The target is an Immunity protein 35 domain-containing protein from Pseudomonadota.

Target sequence: MDFEKAAALAGAWVDILCEGQARIMREATIAKPYGWIFFYQSNQYLDADDCSAVLVGNAPLIVDRNTGELRVTGTARPLEHYLAEYEKTLPPASLQRTPQPPTW

Starting minibinder sequence: MTKEDIKEKLEELGGDPAYAPYLMGFFNMVKNNAEFFTDEGTLELLKKYIEIIKEDVSDDSKDFTEEQYKALAKFIINAAKQ

The predicted pose of the binder on its target:
């Protein structure tokens, strides 16, 4: 799975979850050897700095480039905790691939 | 639910069993996030998911019919509620 497909999946998840009221924060996207981390936030917050529209519980999304699986992380812990837990499940080869930079 | 359960359902519906590994990932996504989706939202996501990954399944993957999408979504949703 390349970045274009992973971004499409993350975008579809967000669009359906938030009923079109949120979008991927493109500049925040993190490339990892195993895939990408996507962040999202409400359109009203991003476009108008409306702090009352800020999403809470909008956990970052992992899309694995090898499996095509989207995983929702969490907001109760630092992101590094969820990434470490996910990475423990991966074969060493998946952790050693060259990251593919986001190409928004 | 197992990949073999998904393969069996795909064969029953006339779908390509090569989708089973990807649909296992979709099932896990739905199961772990069930509180965020209606049944209709899950069907919509399944359609988008299949369109995104179908080229990775095989060069000659056939499109699912609306009836096949609905049956597959119902199967996955029911399994995720257990």
């Amino acid at each position: 799975m390349d970045f274009e497909k992973a971004a499409a999946l993350a975008g579809a998840w967000v669009d359906i979850l938030c009923e079109g009221q949120a979008r991927i924060m493109r500049e925040a996207t993190i490339a990892k050897p195993y895939g990408w981390i996507f962040f999202y936030q409400s359109n009203q917050y991003l476009d108008a700095d409306d702090c009352s529209a800020v999403l809470v519980g909008n956990a970052p999304l992992i899309v694995d480039r090898n499996t095509g699986e989207l995983r929702v992380t969490g907001t109760a812990r630092p992101l590094e905790h969820y990434l470490a837990e996910y990475e423990k499940t991966l074969p060493p080869a998946s952790l050693q691939r060259t990251p593919q930079p986001p190409t928004w | 639910m197992t990949k073999e359960d998904i393969k069996e359902k795909l064969e029953e519906l006339g779908g390509d069993p090569a989708y089973a590994p990807y649909l296992m990932g979709f099932f896990n996504m739905v199961k772990n996030n069930a509180e965020f989706f209606t049944d209709e939202g899950t069907l919509e996501l399944l359609k988008k998911y299949i369109e995104i990954i179908k080229e990775d399944v095989s060069d000659d993957s056939k499109d699912f019919t609306e009836e096949q999408y609905k049956a597959l979504a119902k199967f996955i949703i029911n399994a995720a509620k257990q």

All structures and binding outcomes here are computed rather than measured, so they may be mistaken.

## Mutant 1

Q: Is F37Q/E44D/L45S an upgrade on the starting binder?

A: No, a predicted downgrade. In the starting binder, loop residue F37 rests on target W13, while in helix 3, E44 meets target I16 and L45 covers target A12, W13 and I16. The mutant cannot be placed reliably. Smaller or more polar side chains probably cover this greasy patch poorly, though no single change can be blamed.

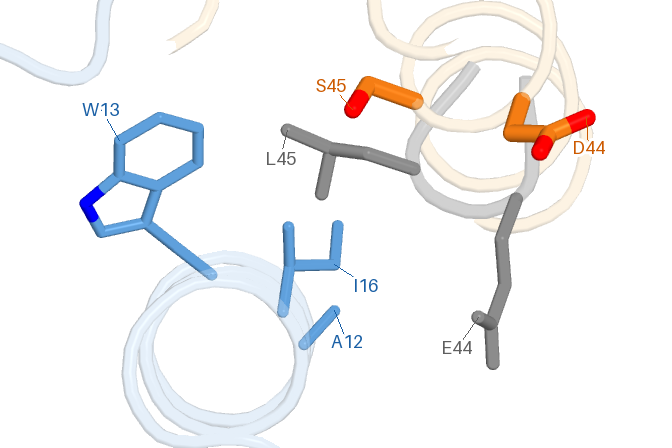
L45S and E44D beside target A12, W13 and I16, with old side chains gray, new ones orange and target residues blue. Only one of the repeated predictions is pictured each time, with dashes for its possible hydrogen bonds; only those that persist from model to model count as bonds in the text.

## Mutant 2

Q: Which tag fits I52M: better, worse or tie?

A: Worse, by prediction. Binder I52, in helix 3, nestles against target K5, A8 and L9. With methionine the binding pose is uncertain. It is still hydrophobic, so its longer, more flexible shape may be the problem.

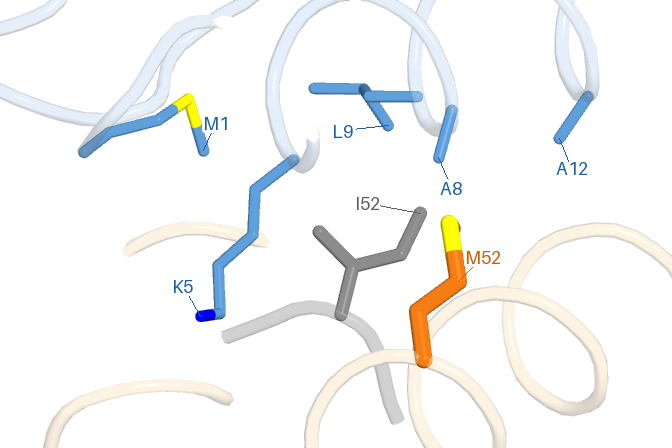
I52M with target M1, K5, A8, L9 and A12.

## Mutant 3

Q: Does E44Y outperform the running best at binding?

A: No, it is predicted to underperform. Binder E44 lies against target I16. An aromatic ring might seem a natural partner for isoleucine, but the mutant yields no dependable pose, leaving the cause unclear.

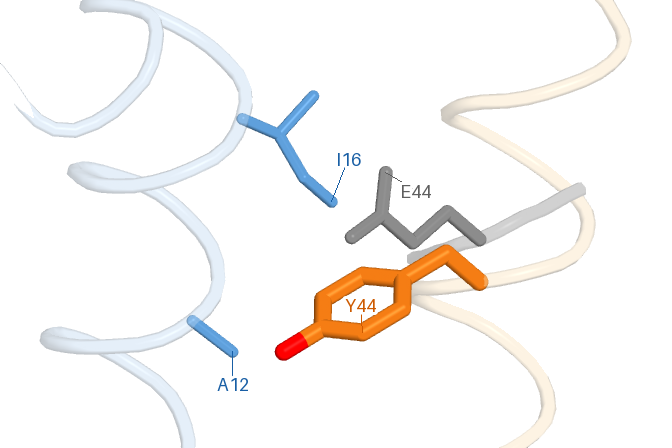
E44Y near target A12 and I16.

## Mutant 4

Q: Does E55M compromise recognition of the target?

A: No, predicted recognition is about the same. Methionine gives up the salt bridge from binder helix 3 to target K5 and finds no lasting partner. Elsewhere, binder N28 gains a hydrogen bond to target E69 and binder F37 reaches target L17, which may compensate. The change is not kept.

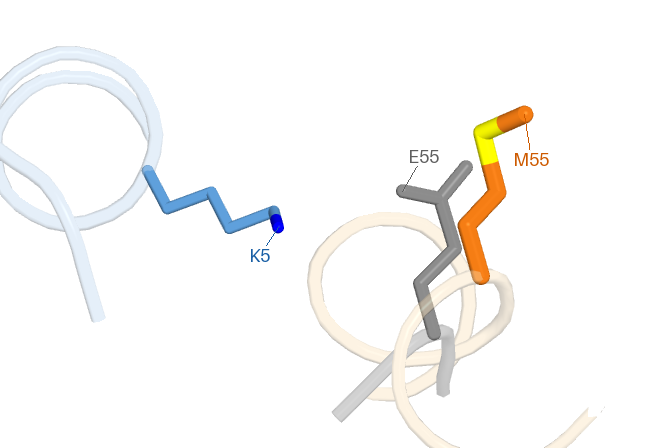
E55M beside target K5.

## Mutant 5

Q: Is I52Y an upgrade?

A: No, it is modelled as a large downgrade. Isoleucine fits against target K5, A8 and L9, whereas the tyrosine mutant has no trustworthy placement. A bulky ring is probably hard to accommodate where the binder and target helices meet.

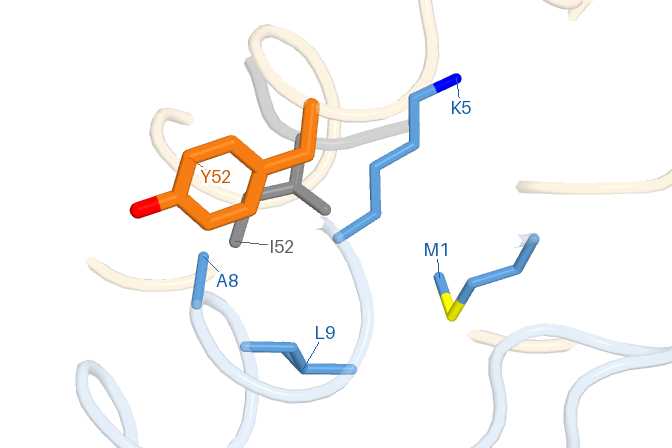
I52Y with target M1, K5, A8 and L9.

## Mutant 6

Q: How would you tag I52D: better, worse or tie?

A: Worse, as computed. Aspartate could in principle pair with target K5, but no reliable pose supports that. It probably suffers from bringing a charge to target A8 and L9, which isoleucine covers with hydrocarbon.

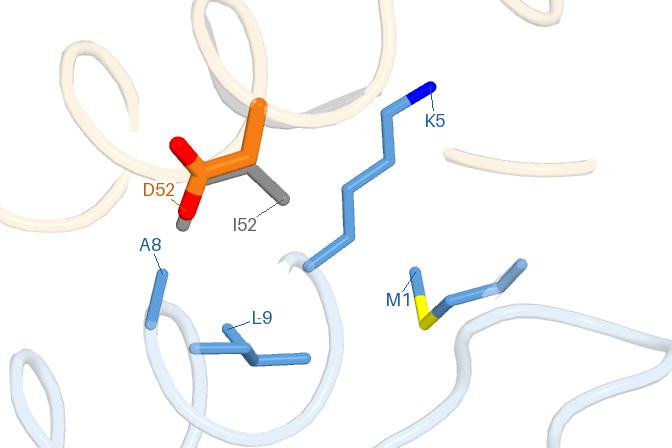
I52D laid onto the earlier design's pose, with target M1, K5, A8 and L9.

## Mutant 7

Q: Does A80V outperform the running best at binding?

A: No, they are expected to perform alike. Neither alanine nor valine at this spot in binder helix 4 keeps contact with the target, so the added bulk has nothing to grip. The starting design remains the running best.

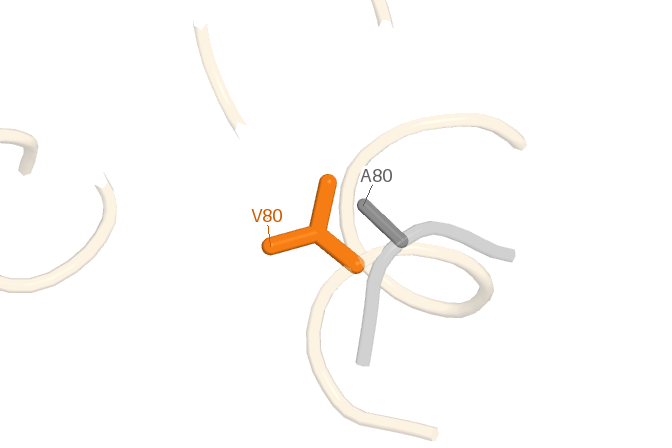
A80V, with no target residue close enough to draw.

## Mutant 8

Q: Does G41K compromise recognition of the target?

A: No, predicted recognition improves. G41, in binder helix 3, only grazes target I16. Lysine lies along I16 and forms a salt bridge with target E19, so its hydrocarbon stem and charged tip both appear useful. Binder D56 also settles against target K5. G41K is carried forward.

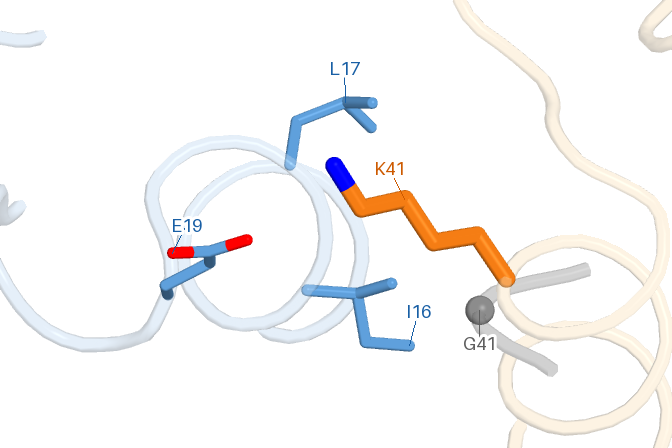
G41K with target I16, L17 and E19.

## Mutant 9

Q: Is I52V an upgrade?

A: No, more of a predicted sidegrade. Valine holds on to target K5 and L9 but no longer reaches A8, and binder F36 slips off target L17. A compact, branched hydrophobic side chain seems sufficient here. The running best keeps I52.

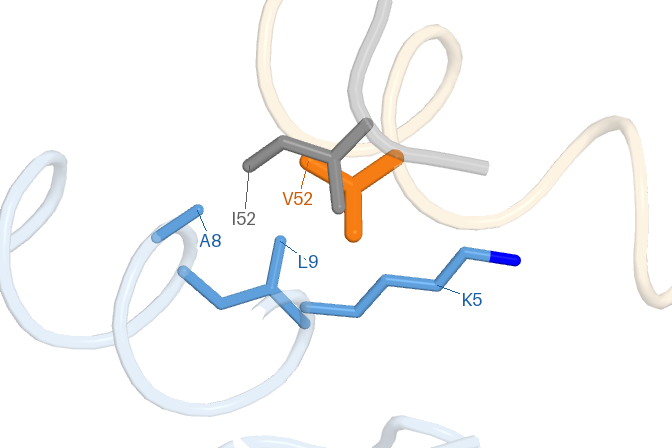
I52V against target K5, A8 and L9.

## Mutant 10

Q: Better, worse or tie: which describes L45Q?

A: Worse, by prediction. Binder L45 spans target A12, W13 and I16, while glutamine retains only I16. Binder K48 gains contact with target I16, but that apparently cannot replace a leucine on this nonpolar surface.

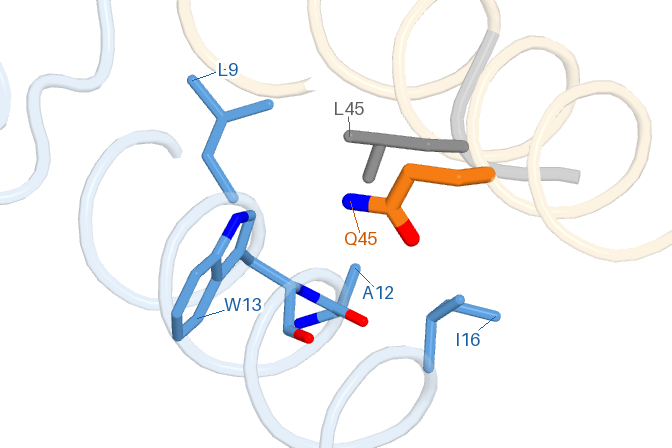
L45Q with target L9, A12, W13 and I16.

## Mutant 11

Q: Does D56E outperform the running best at binding?

A: Yes, it is predicted to outperform by a wide margin. D56, in binder helix 3, touches target K5 and forms a salt bridge with it; the longer glutamate leans on target M1 instead. Binder M29 and K41 gain packing against target E69 and E19 respectively, while binder F36 leaves target L17. These shifts do not readily explain so large a gain. D56E joins G41K in the running best.

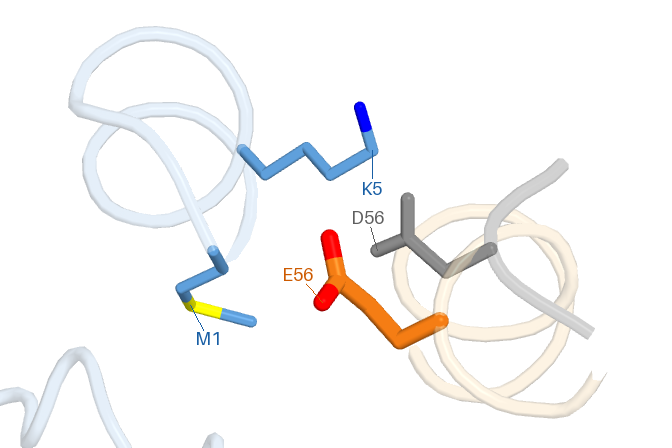
D56E beside target M1 and K5.

## Mutant 12

Q: Does E56Y compromise recognition of the target?

A: Yes, predicted recognition is badly compromised. Tyrosine keeps target M1 and adds K5. Binder F36 and E55 gain packing against target L17 and K5 respectively, while binder M29 loses target E69. The added contact does not pay off, perhaps because a negative charge near target K5 matters more.

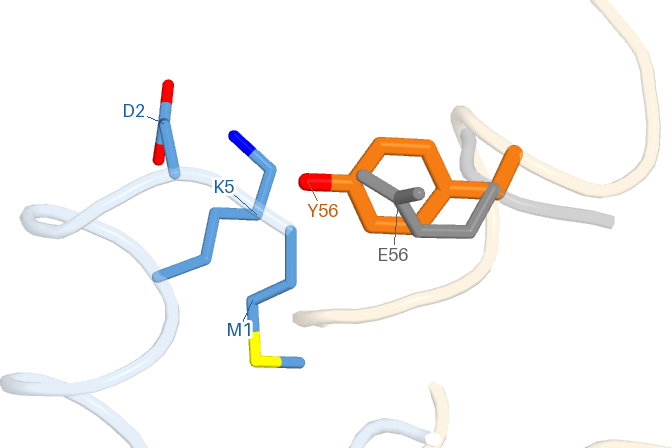
E56Y with target M1, D2 and K5.

## Mutant 13

Q: Is E44L an upgrade?

A: No, a steep predicted downgrade. Leucine touches target I16 just as glutamate does. Binder Y22 gains target T67, but binder M29 loses target E69 and binder N33 loses target W13. The local contact does not explain the drop; removing the charge may alter how the binder sits.

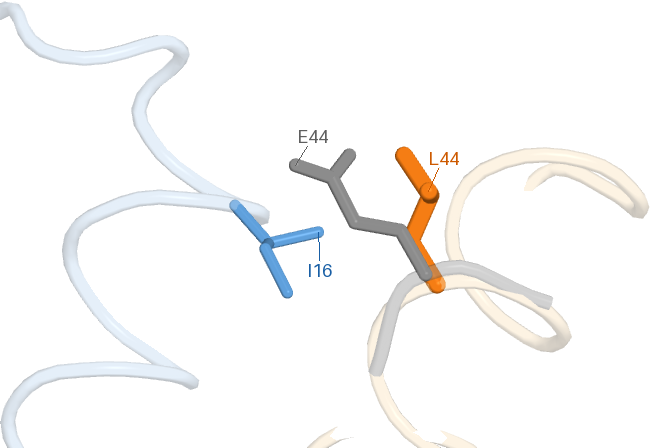
E44L beside target I16.

## Mutant 14

Q: Which tag belongs on F37L/E55D/E56D: better, worse or tie?

A: Better, as modelled. Binder L37 covers target W13 and L17 as phenylalanine does in the running best. Binder D55 preserves the salt bridge to target K5, and D56 returns from target M1 to pair with K5 too.

In binder helix 2, N28 meets target E69, N32 meets target R71, and N33 adds a hydrogen bond to the backbone of target L70. Binder M29, K41 and L45 lose packing with target E69, E19 and A12 respectively. Closer engagement of the target's strand may help, but the credit cannot be divided among the changes. All three are carried forward.

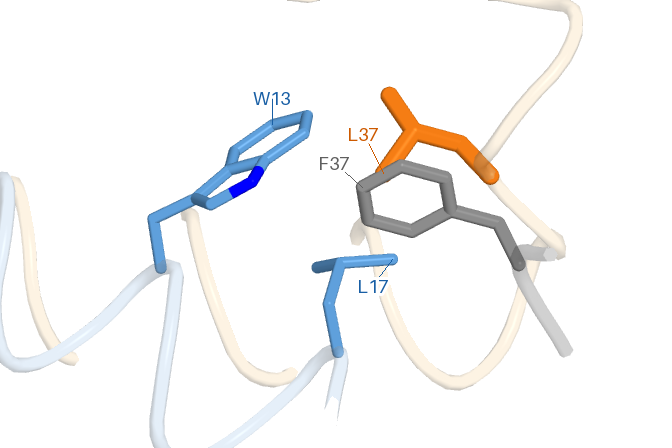
F37L with target W13 and L17.

## Mutant 15

Q: Does K41G outperform the running best at binding?

A: No, it is expected to underperform. Returning to glycine removes the salt bridge to target E19 and most of the contact with target I16. Binder L37 also loses target L17, although binder M29 gains target L9. The reversal supports the value of lysine here, and K41 stays.

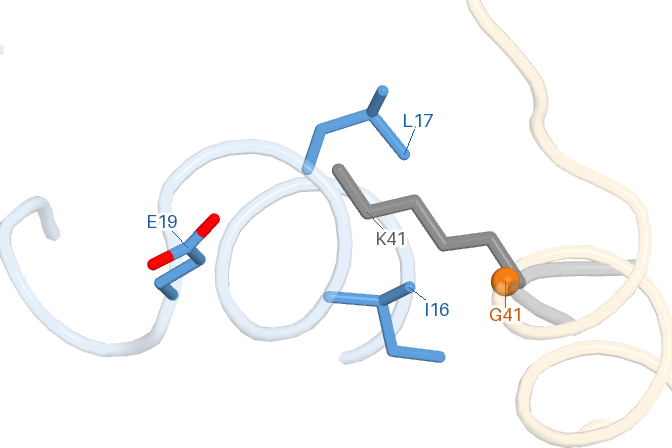
K41G near target I16, L17 and E19.

## Mutant 16

Q: Does N33Y compromise recognition of the target?

A: Yes, severely, according to the prediction. Binder N33 touches target W13 and V72 and hydrogen-bonds to the backbone of target L70 and V72. Tyrosine retains only the V72 interactions. Binder N28, N32 and F36 also lose target E69, R71 and V72 respectively, suggesting that the ring pushes helix 2 away from the strand.

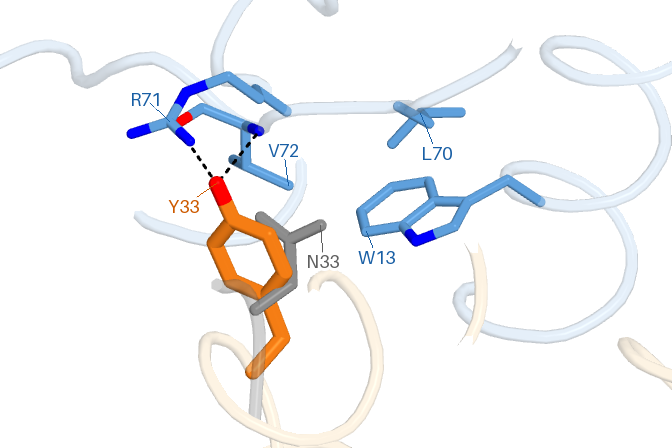
N33Y with target W13, L70, R71 and V72.

## Mutant 17

Q: Is N33E/E44L/I53R an upgrade?

A: No, a computed sidegrade. Binder E33 still touches target W13 and V72 but lacks asparagine's backbone hydrogen bonds, and binder L44 stays on target I16. In helix 3, I53 only brushes target M1 and K5, whereas arginine rests on M1 and hydrogen-bonds to the backbone of target T67.

Binder M29 trades target W13 for L9 and E69, binder V30 picks up W13, and binder N28 and N32 leave the target's strand. Since E44L alone fares poorly in an earlier background, gains may be offsetting losses, but arginine's contribution is not isolated. None of these changes is kept.

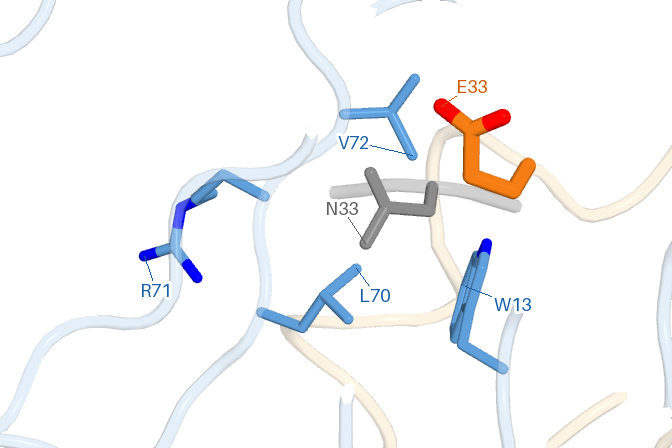
N33E with target W13, L70, R71 and V72.

## Mutant 18

Q: On the present running best, is I52Y better, worse or a tie?

A: Far worse, by prediction. Tyrosine keeps target A8 and L9 but exchanges K5 for A12. As in mutant 5, the ring seems too large for a site that accepts isoleucine or valine.

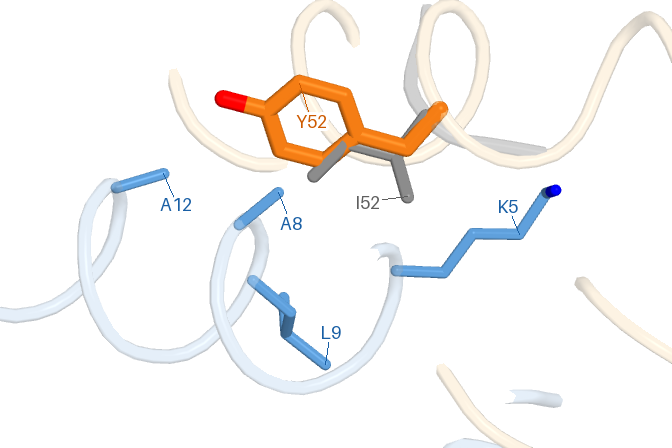
I52Y against target K5, A8, L9 and A12.

## Mutant 19

Q: Does Y22I/T38S/D59K outperform the running best at binding?

A: No, it is predicted to underperform. Binder position 22, in helix 2, and loop positions 38 and 59 have no persistent target contact before or after. Binder N28 gains a hydrogen bond to target E69, and binder Y49 loses packing against target G68. The contacts offer no clear explanation, and the changes are dropped.

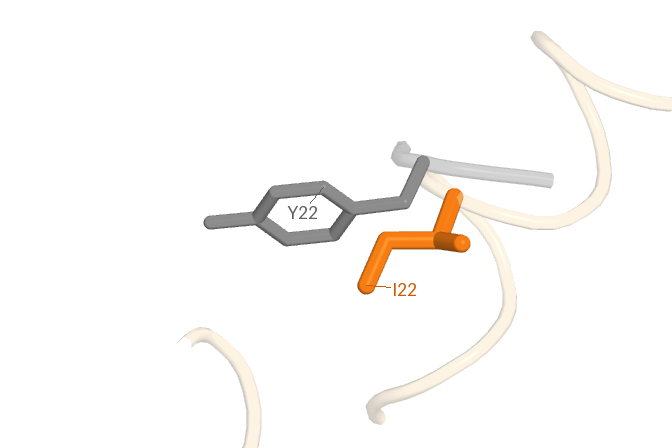
Y22I, with no target residue near enough to show.

## What the target wants

The overall best is mutant 14, which differs from the start by F37L/G41K/E55D and is predicted to bind far better.

Final sequence: MTKEDIKEKLEELGGDPAYAPYLMGFFNMVKNNAEFLTDEKTLELLKKYIEIIKDDVSDDSKDFTEEQYKALAKFIINAAKQ

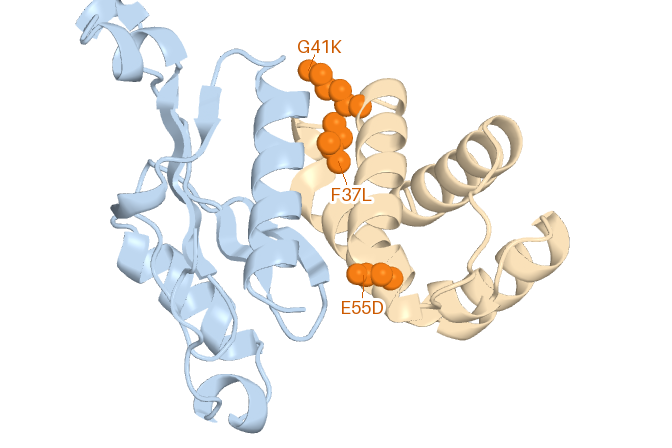
The whole final complex, with the target pale blue, the binder pale orange and side chains that differ from the start as orange spheres.

The predictions favor well-fitted hydrophobic side chains along the target's helix: binder L45 on target W13 and I16, leucine or phenylalanine at binder position 37 on target W13 and L17, and isoleucine or valine at binder position 52 beside target L9. Along the target's strand they favor a small hydrogen-bonding residue, binder N33. In the final model, binder M29 also spans target W13 and L70, and binder Y49 touches target L9 while bonding to the backbone of G68.

Around this core, the predictions favor complementary charges: lysine at binder position 41 for target E19, and an acid at binder position 56 near target K5. Glutamate does much better there as a single change, although the best design uses aspartate alongside L37 and D55. The acid at binder position 55 appears more dispensable, while glutamate at 44 beats either single replacement for unclear reasons.

They argue against tyrosine at binder positions 33, 44, 52 and 56, a polar residue at 45, a long or charged one at 52, and glycine at 41.